The target was a DUF3368 domain-containing protein from Methanosarcinales.

Target sequence: MIISDSSTLILLTKSDLIEKFLSNLTLTIPETVYDETVRKGIENGKLDAYLIEKIVRDGKIQVKQSKTDSLKKIQGFFNIHCGESDAIALCMDYNAEYLLCDDKKAINTCRVLGIRFVTAIDILLAMSIKGTISNDEANTALDHLDEFGWYNIELIRKIRGEIND

Starting nanobody, numbered sequentially along the chain: QVQLQESGGGLVQAGGSLRLSCAASGSLRLISEEGWYRQAPGKEREFVAAIIYNGETDYADSVKGRFTISRDNAKNTVYLQMNSLKPEDTAVYYCAVRRLLFPPREYWGQGTQVTVSS

Predicted structure:
Amino acid sequence: MIISDSSTLILLTKSDLIEKFLSNLTLTIPETVYDETVRKGIENGKLDAYLIEKIVRDGKIQVKQSKTDSLKKIQGFFNIHCGESDAIALCMDYNAEYLLCDDKKAINTCRVLGIRFVTAIDILLAMSIKGTISNDEANTALDHLDEFGWYNIELIRKIRGEIND
Amino acid sequence: QVQLQESGGGLVQAGGSLRLSCAASGSLRLISEEGWYRQAPGKEREFVAAIIYNGETDYADSVKGRFTISRDNAKNTVYLQMNSLKPEDTAVYYCAVRRLLFPPREYWGQGTQVTVSS
């Protein structure tokens, strides 16, 4: 099972990677992530929210709830947002293979708890290396991640060098 | 494949310092994160420190202010400077490397013993 929080789900959608990424796999999100990315996004007229809603209806993204005990433990020990707490708790409940996560505090929580994590940039580079996307598509996706993400400029430069190498 | 070789472990008195090294070889392209973990006898392996490829670092609360992770890209070597060592720092210390692959690939060294005497 592969789980995502809001941060990576939104970044993959804004960078146009989400549909190709999901071509051969299913993603799971907690209800709080669905509320943050779809319901609130639609209320605010966000185009990415309509795409995510369609992907959920098509069955490529499943919505689940975490157990109350797991969520309380995560929130009691870590200072992270509700959506990230819920995604981490869901990883513990289902023994997830990976958590898709770009939030810095949530990534540190993953390290402490021994949860394997994957970022939007990890996914971009993997798709570029496998040839799932062209170098032009990878560079365009990186431009979107730079625009919509809070990535360090040295990181963007390093990743662009890896894509074009 | 990535091969990792730790060095610099040993016996040290409380309050002392050690510097661990992790030399990496093999397929070193696309390393996203390098880190140190430790395992005391009878305990689970725990996170110590990480450095990502943009130079950002992160530490377990138990070592903040005492340990510093750094990287020498020319030597493909990651260091852990351990100051103000305590008996509870006694453990086998493992170097770990994460490559940018999906699914992610993680590589581990053999470990180096650190023993802090009172």

Every structure described here, and every gain, loss or lack of change, was computed rather than measured.

## Mutant 1: Y53S

Tyr53, in the binder's CDR2, rested against Leu155 on a target helix. With serine in its place, the modelled interaction became weaker, and the starting design remained the incumbent. The mutant could not be placed reliably on the target. Serine cannot cover a leucine as an aromatic ring can, and in this setting nothing seems to have compensated.

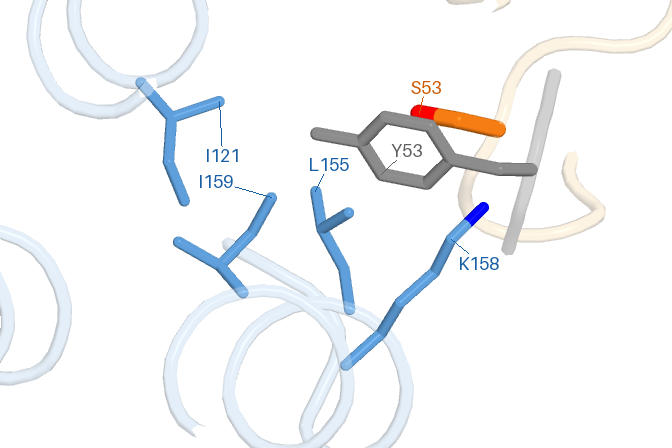
Y53S near target Ile121, Leu155, Lys158 and Ile159, with the old side chain gray, the new one orange and the target's residues blue. In every panel, a dashed line is a polar contact in that particular model; some don't hold up in repeat predictions, and the text doesn't count them.

## Mutant 2: L100Q

Leu100, in CDR3, only grazed the target's Asp122, Leu125 and Ile159. Glutamine left the predicted interaction essentially unchanged and was not retained. It lay against Asp122 and Leu125 and formed a hydrogen bond with the aspartate. That bond may merely have repaid the cost of taking a polar amide out of water.

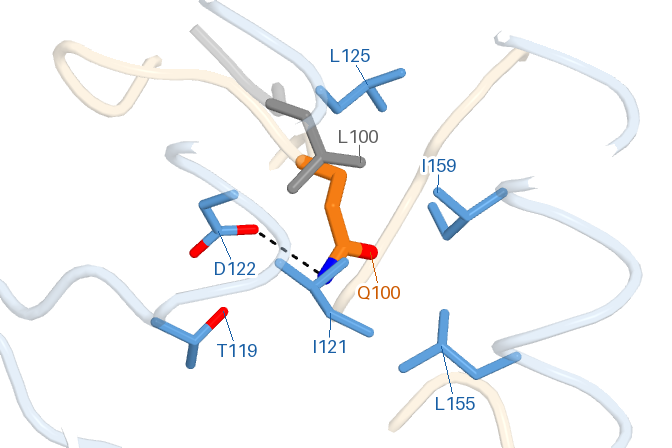
L100Q beside target Asp122, Leu125 and Ile159.

## Mutant 3: I52F/N54S

Both CDR2 residues were marginal contacts, Ile52 with target Arg111 and Asn54 with target Asn152. The pair of substitutions brought a large predicted loss and left no dependable binding geometry. A phenyl ring might have crowded Arg111, but the slight original contacts did not explain so large an effect.

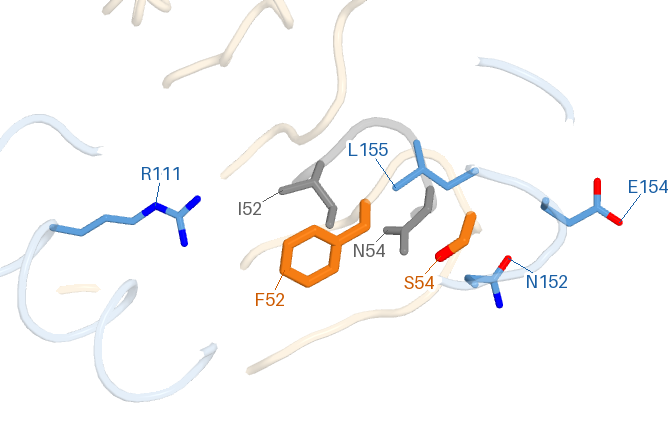
I52F/N54S with target Arg111, Asn152, Glu154 and Leu155.

## Mutant 4: Y53W/R98I/F102E/P104L

Besides Tyr53, the partner of target Leu155, this mutant altered much of CDR3. Binder Arg98 formed a salt bridge with target Asp122, lay against Phe117 and hydrogen-bonded to its backbone. Phe102 touched the target's Phe21 and Val118, while Pro104 met the target's Tyr98 and Val118 and made a backbone hydrogen bond to Arg116.

The modelled interaction weakened, and the binder's position became uncertain. Removing a salt bridge and putting a carboxylate against a nonpolar patch were both plausible causes.

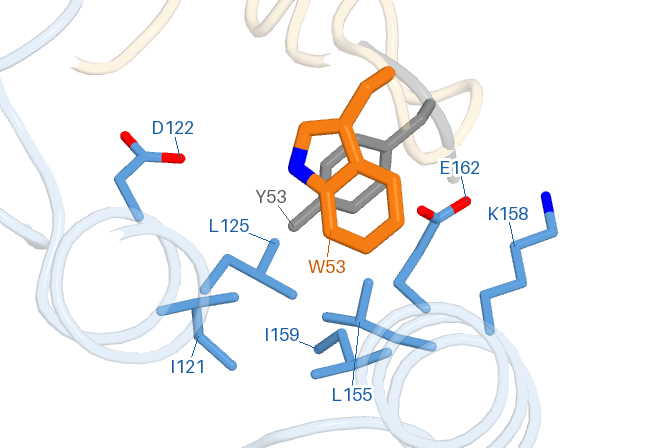
Y53W among target Ile121, Leu125, Leu155, Lys158 and Ile159.

## Mutant 5: L30G/E33D/D58K/L101F

Binder Leu30 leaned on target Glu162, whereas Leu101 had no consistent partner. Glu33 of CDR1 and Asp58 of CDR2 both formed salt bridges with target Arg111, and Asp58 also touched Asn108. A large predicted loss followed, with no well-defined complex. Shortening one acid and reversing the other's charge probably made the surface less hospitable to Arg111, although neither substitution was tested alone.

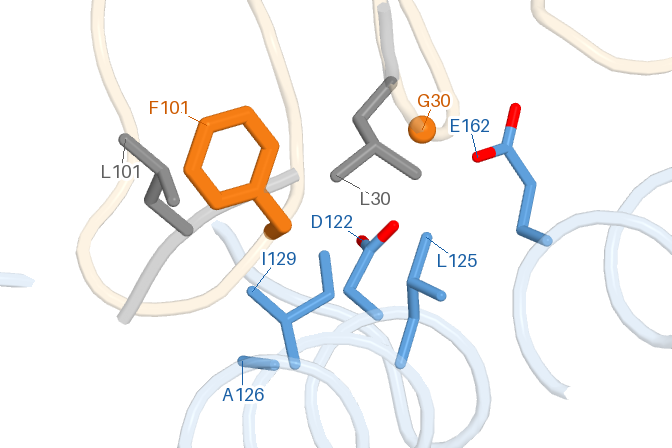
L30G and L101F with target Leu125, Ala126, Ile129 and Glu162.

## Mutant 6: R98D

Binder Arg98 engaged both the target's Asp122 side chain and its Phe117 backbone. Aspartate here made the modelled interaction far weaker, and no trustworthy arrangement emerged. The likely reason was that a short acid could not donate the hydrogen bond and would repel Asp122 instead of pairing with it.

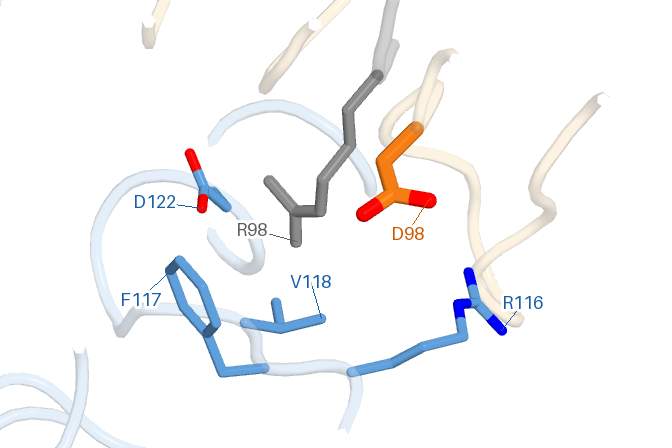
R98D facing target Arg116, Phe117, Val118 and Asp122.

## Mutant 7: Y53N/D58S/P104T/E106G

These binder positions were spread across the interface. Tyr53 met target Leu155, Asp58 met Asn108 and Arg111, Pro104 met Tyr98, Val118 and Arg116, and Glu106 formed a salt bridge with Arg116. The predicted loss was large, and the binding mode was unresolved. Giving up charged and nonpolar contacts together may have been too much, but the damage could not be assigned to any one site.

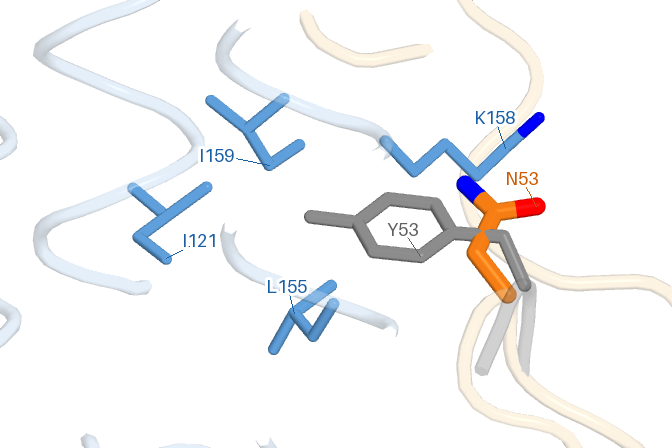
Y53N, with the mutant laid onto the earlier design's pose, near target Ile121, Leu155, Lys158 and Ile159.

## Mutant 8: R98L

Leucine offered a nonpolar substitute for binder Arg98, which lay along target Phe117 and reached Asp122. The result was a predicted loss, without a credible placement of the binder. Leucine could in principle still touch a phenylalanine, so the arginine's charge and hydrogen bonding were probably what was missed.

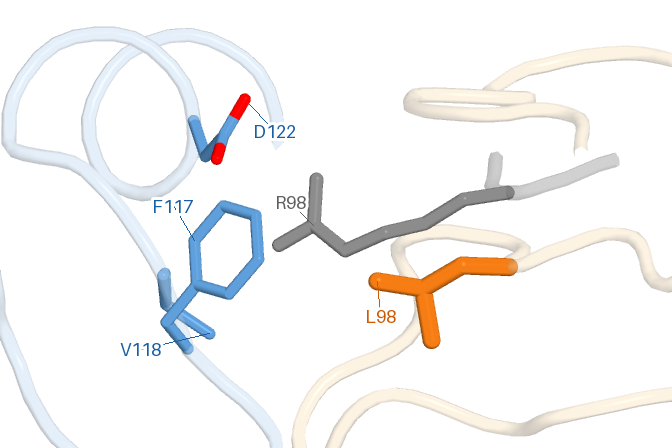
R98L next to target Phe117, Val118 and Asp122.

## Mutant 9: L100R/F102R

Leu100 sat loosely by the target's Asp122, Leu125 and Ile159, and Phe102 covered its Phe21 and Val118. With arginine at both CDR3 positions, the modelled interaction grew much weaker and the complex was poorly defined. A charge in place of the phenyl ring would suit that hydrophobic patch badly, though Arg100 may also have contributed.

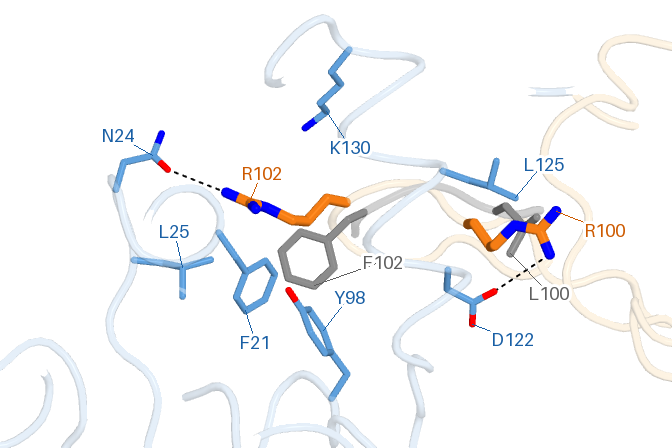
L100R/F102R with target Phe21, Leu25, Tyr98, Asp122 and Leu125.

## Mutant 10: L30E/P104M

Leu30, in CDR1, adjoined target Glu162, and binder Pro104 sat on the target's Tyr98 and Val118 with its backbone bonded to Arg116. The mutant showed a predicted loss and had no reliable orientation. Glu30 may have been repelled by Glu162, or methionine may have loosened a loop that proline had held in shape.

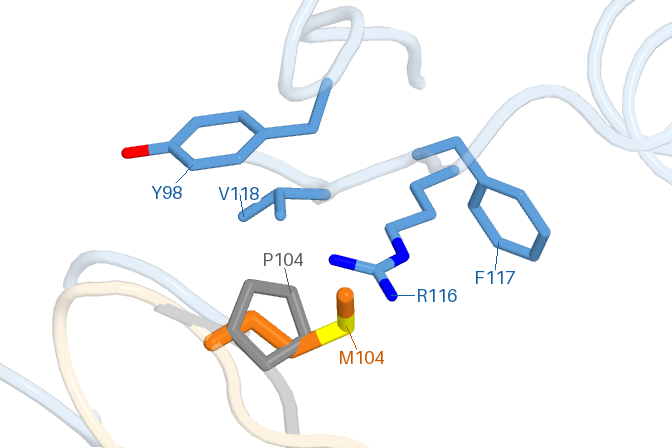
P104M by target Tyr98, Arg116, Phe117 and Val118.

## Mutant 11: E33L/D58N

These substitutions neutralized the binder's acidic partners for target Arg111, Glu33 and Asp58, the latter also a neighbor of Asn108. The modelled interaction was far weaker, and where the binder sat was unclear. Arg111 apparently needed some countercharge, although this mutant could not show which acid mattered more.

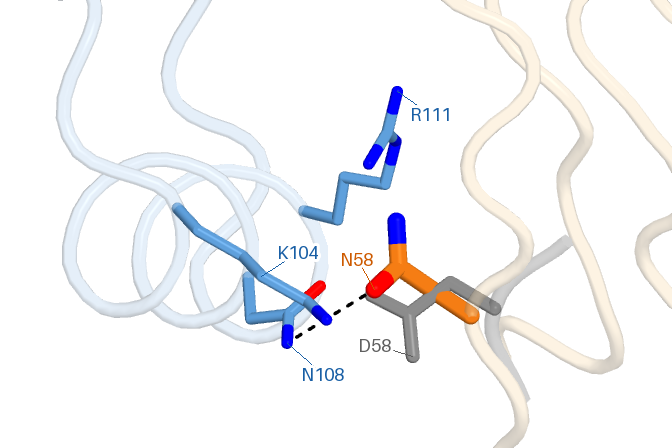
D58N with target Lys104, Asn108 and Arg111.

## Mutant 12: R29N/P103D

Arg29 of CDR1 formed salt bridges with Glu162 and Asp165 at the target's C-terminal end, and Pro103 of CDR3 rested on target Tyr98. Replacing both caused a large predicted loss, with no convincing complex to inspect. The missing positive charge could have been responsible, as could an acid where a rigid, nonpolar ring had met the tyrosine.

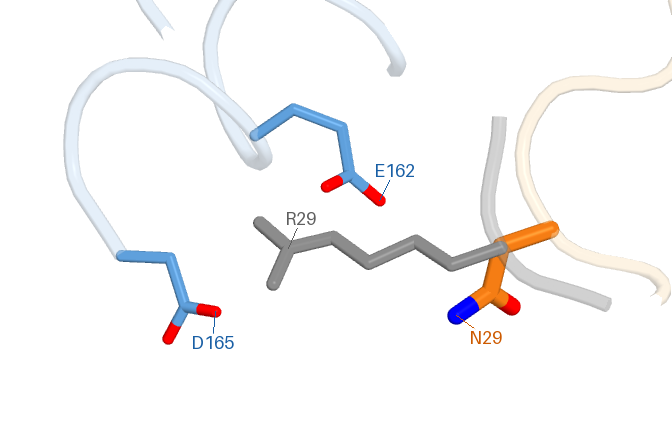
R29N opposite target Glu162 and Asp165.

## Mutant 13: S32A/R98S

Binder Ser32 made no persistent contact, whereas Arg98 held the target's Phe117 and Asp122. Once they became alanine and serine, the modelled interaction weakened greatly and the geometry could not be established. Given the single substitutions at position 98, the absent arginine was the likelier cause, since serine has neither its reach nor its charge.

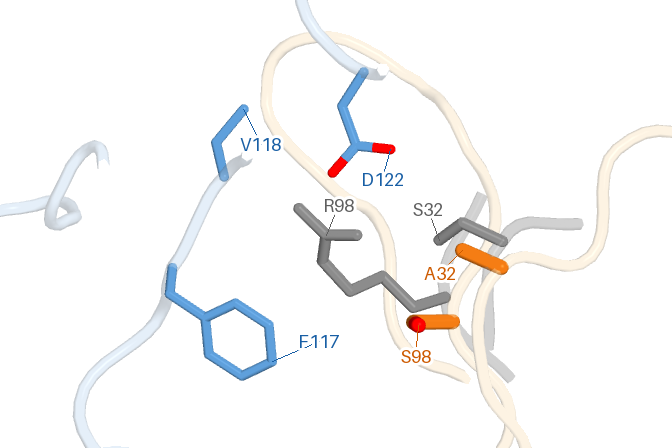
S32A/R98S with target Phe117, Val118 and Asp122.

## Mutant 14: N54E/L100P

Binder Asn54 brushed target Asn152, and Leu100 made only glancing contact with Asp122, Leu125 and Ile159. The modelled interaction became stronger, and this mutant replaced the starting design as the incumbent.

Glu54 formed a salt bridge with target Lys158, and Pro100 settled against Asp122. Binder Tyr53 gained contacts with target Ile121 and Leu125 and a hydrogen bond to Asp122, while Ala50 lost touch with Arg111. The new charge pair, a stiffer CDR3 or both could have accounted for the gain.

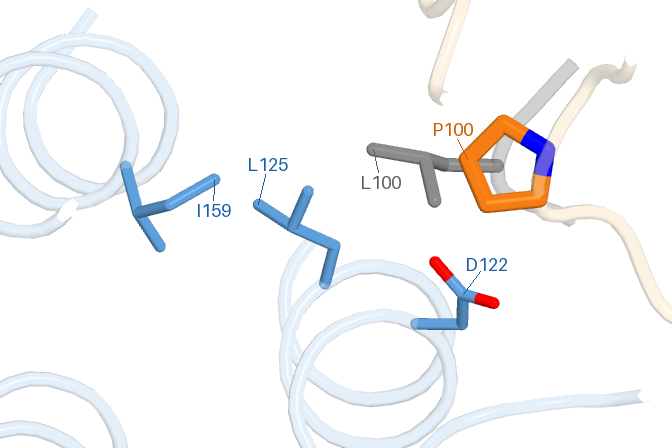
L100P near target Asp122, Leu125 and Ile159.

## Mutant 15: L101G

Leu101, next to the incumbent's new proline in CDR3, had no lasting contact with the target. Glycine produced a large predicted gain and was carried forward in the new incumbent.

The backbone of Gly101 now hydrogen-bonded to target Asp122. Binder Arg29 gained contact with Glu162 and Ile52 with Arg111, while Leu30 left Ile129 and Tyr53 released Ile121 and Asp122. Having no side chain, glycine probably let the loop approach more closely or adopt a turn that presented its amide to the aspartate.

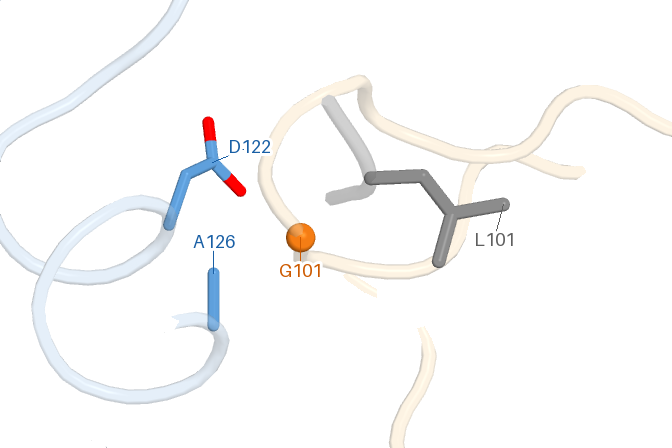
L101G beside target Asp122 and Ala126.

## Mutant 16: E56Q/P100R/G101P/F102L

In the incumbent, Glu56 of CDR2 paired with target Lys104, Pro100 touched Asp122 and Leu125, and Gly101 bonded to Asp122. Phe102 nestled among the target's Ile2, Phe21, Leu25 and Val118, with a backbone hydrogen bond to Lys130. The four substitutions gave a large predicted loss and were discarded.

Gln56 scarcely reached Lys104, and Leu102 shifted to the target's Tyr98, Val118, Ile123 and Ala126. Pro101, which has no amide hydrogen to donate, lost the bond to Asp122 and only skimmed Ile129. Arg100 did form a salt bridge with Asp122, but that apparently could not offset the other changes.

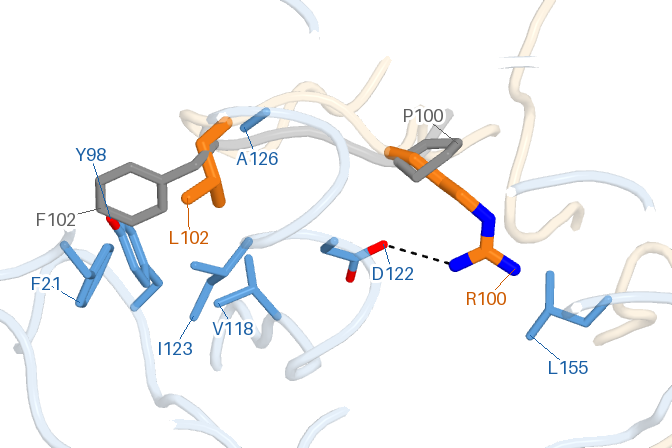
P100R and F102L with target Phe21, Tyr98, Val118, Asp122, Ile123 and Ala126.

## Mutant 17: R98V/G101R

Both binder residues engaged target Asp122, Gly101 through its backbone and Arg98 through its side chain, which also held Phe117. The modelled interaction became much weaker, so the incumbent stood.

Val98 found no regular partner, and Arg101 lay against target Ile129 instead of pairing with Asp122. Binder Tyr53 regained its hydrogen bond to the aspartate, but this seemed a poor replacement. An arginine elsewhere in the loop did not reproduce the role of Arg98.

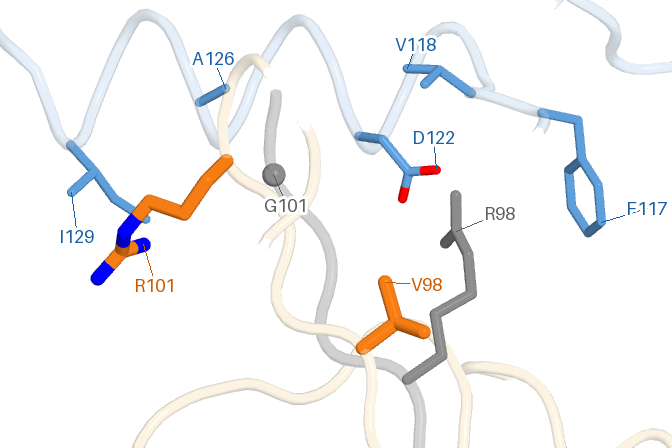
R98V/G101R with target Phe117, Val118, Asp122, Ala126 and Ile129.

## Mutant 18: I31Y/Y53S/D58N/E106T

In the incumbent, neither Ile31 nor Glu106 made steady contact with the target. Tyr53 lay on target Leu155, and Asp58 formed a salt bridge with Arg111. Together the substitutions yielded a predicted gain, and the mutant became the incumbent.

Tyr31 lightly touched target Lys158, Ser53 just reached Asn152, Asn58 rested on Asn108, and Thr106 stayed free. Binder Ala50 recovered its contact with Arg111, while Arg29 lost Glu162 and Asp165. These contacts did not readily explain the gain. Y53S had been unfavorable alone and D58N alongside E33L, so the remodelled CDR3 and the retained Glu33 may have made them tolerable.

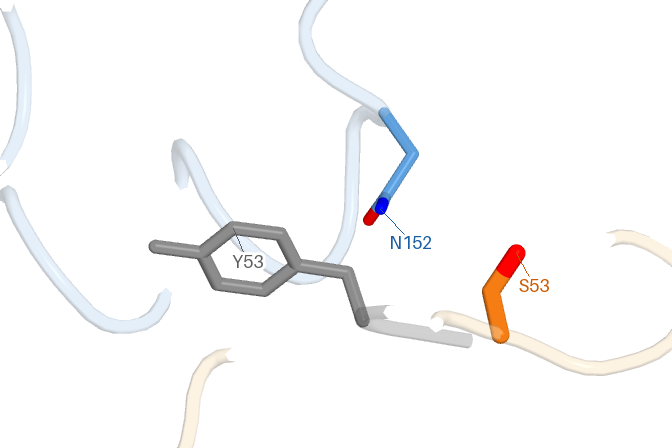
Y53S near target Asn152, with the old binder laid onto the new pose.

## What the predictions favored

Mutant 18 was the best design overall, carrying I31Y/Y53S/N54E/D58N/L100P/L101G/E106T. Its modelled interaction was far stronger than that of the starting design, and its interface was predicted with confidence.

Final sequence: QVQLQESGGGLVQAGGSLRLSCAASGSLRLYSEEGWYRQAPGKEREFVAAIISEGETNYADSVKGRFTISRDNAKNTVYLQMNSLKPEDTAVYYCAVRRPGFPPRTYWGQGTQVTVSS

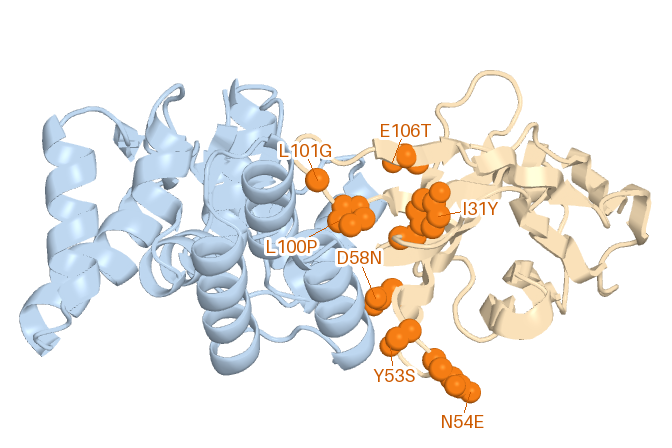
The final complex, with the target pale blue, the binder pale orange and the side chains that differ from the start as orange spheres.

The predictions favored a CDR3 organized around target Asp122. Binder Arg98 supplied a long, positive side chain that also bonded to the Phe117 backbone, and Gly101 offered its own backbone, the only single substitution to give a predicted gain. Beside them, rigid or aromatic nonpolar residues covered hydrophobic surface: Pro100 on target Leu125, Phe102 on Phe21, Tyr98 and Val118, Pro103 on Tyr98, and Pro104 on Val118.

Elsewhere, the favored design matched the target's basic residues with acids, Glu33 for Arg111 and Glu56 for Lys104. Framework Phe47 covered target Arg111 and Val112, with Ala50 also against Arg111 and Asn58 against Asn108, while Leu30 lay along the target's Lys158, Ile159 and Glu162. Position 53 depended on its surroundings, and the salt bridges of binder residues 29, 54, 58 and 106 were not prominent in the final interface.

The predictions argued most clearly against replacing Arg98 or keeping a bulky leucine at position 101. Less directly, because the substitutions came in groups, they disfavored a charge at binder position 102, replacing Pro103 or Pro104, and leaving target Arg111 without an acidic partner.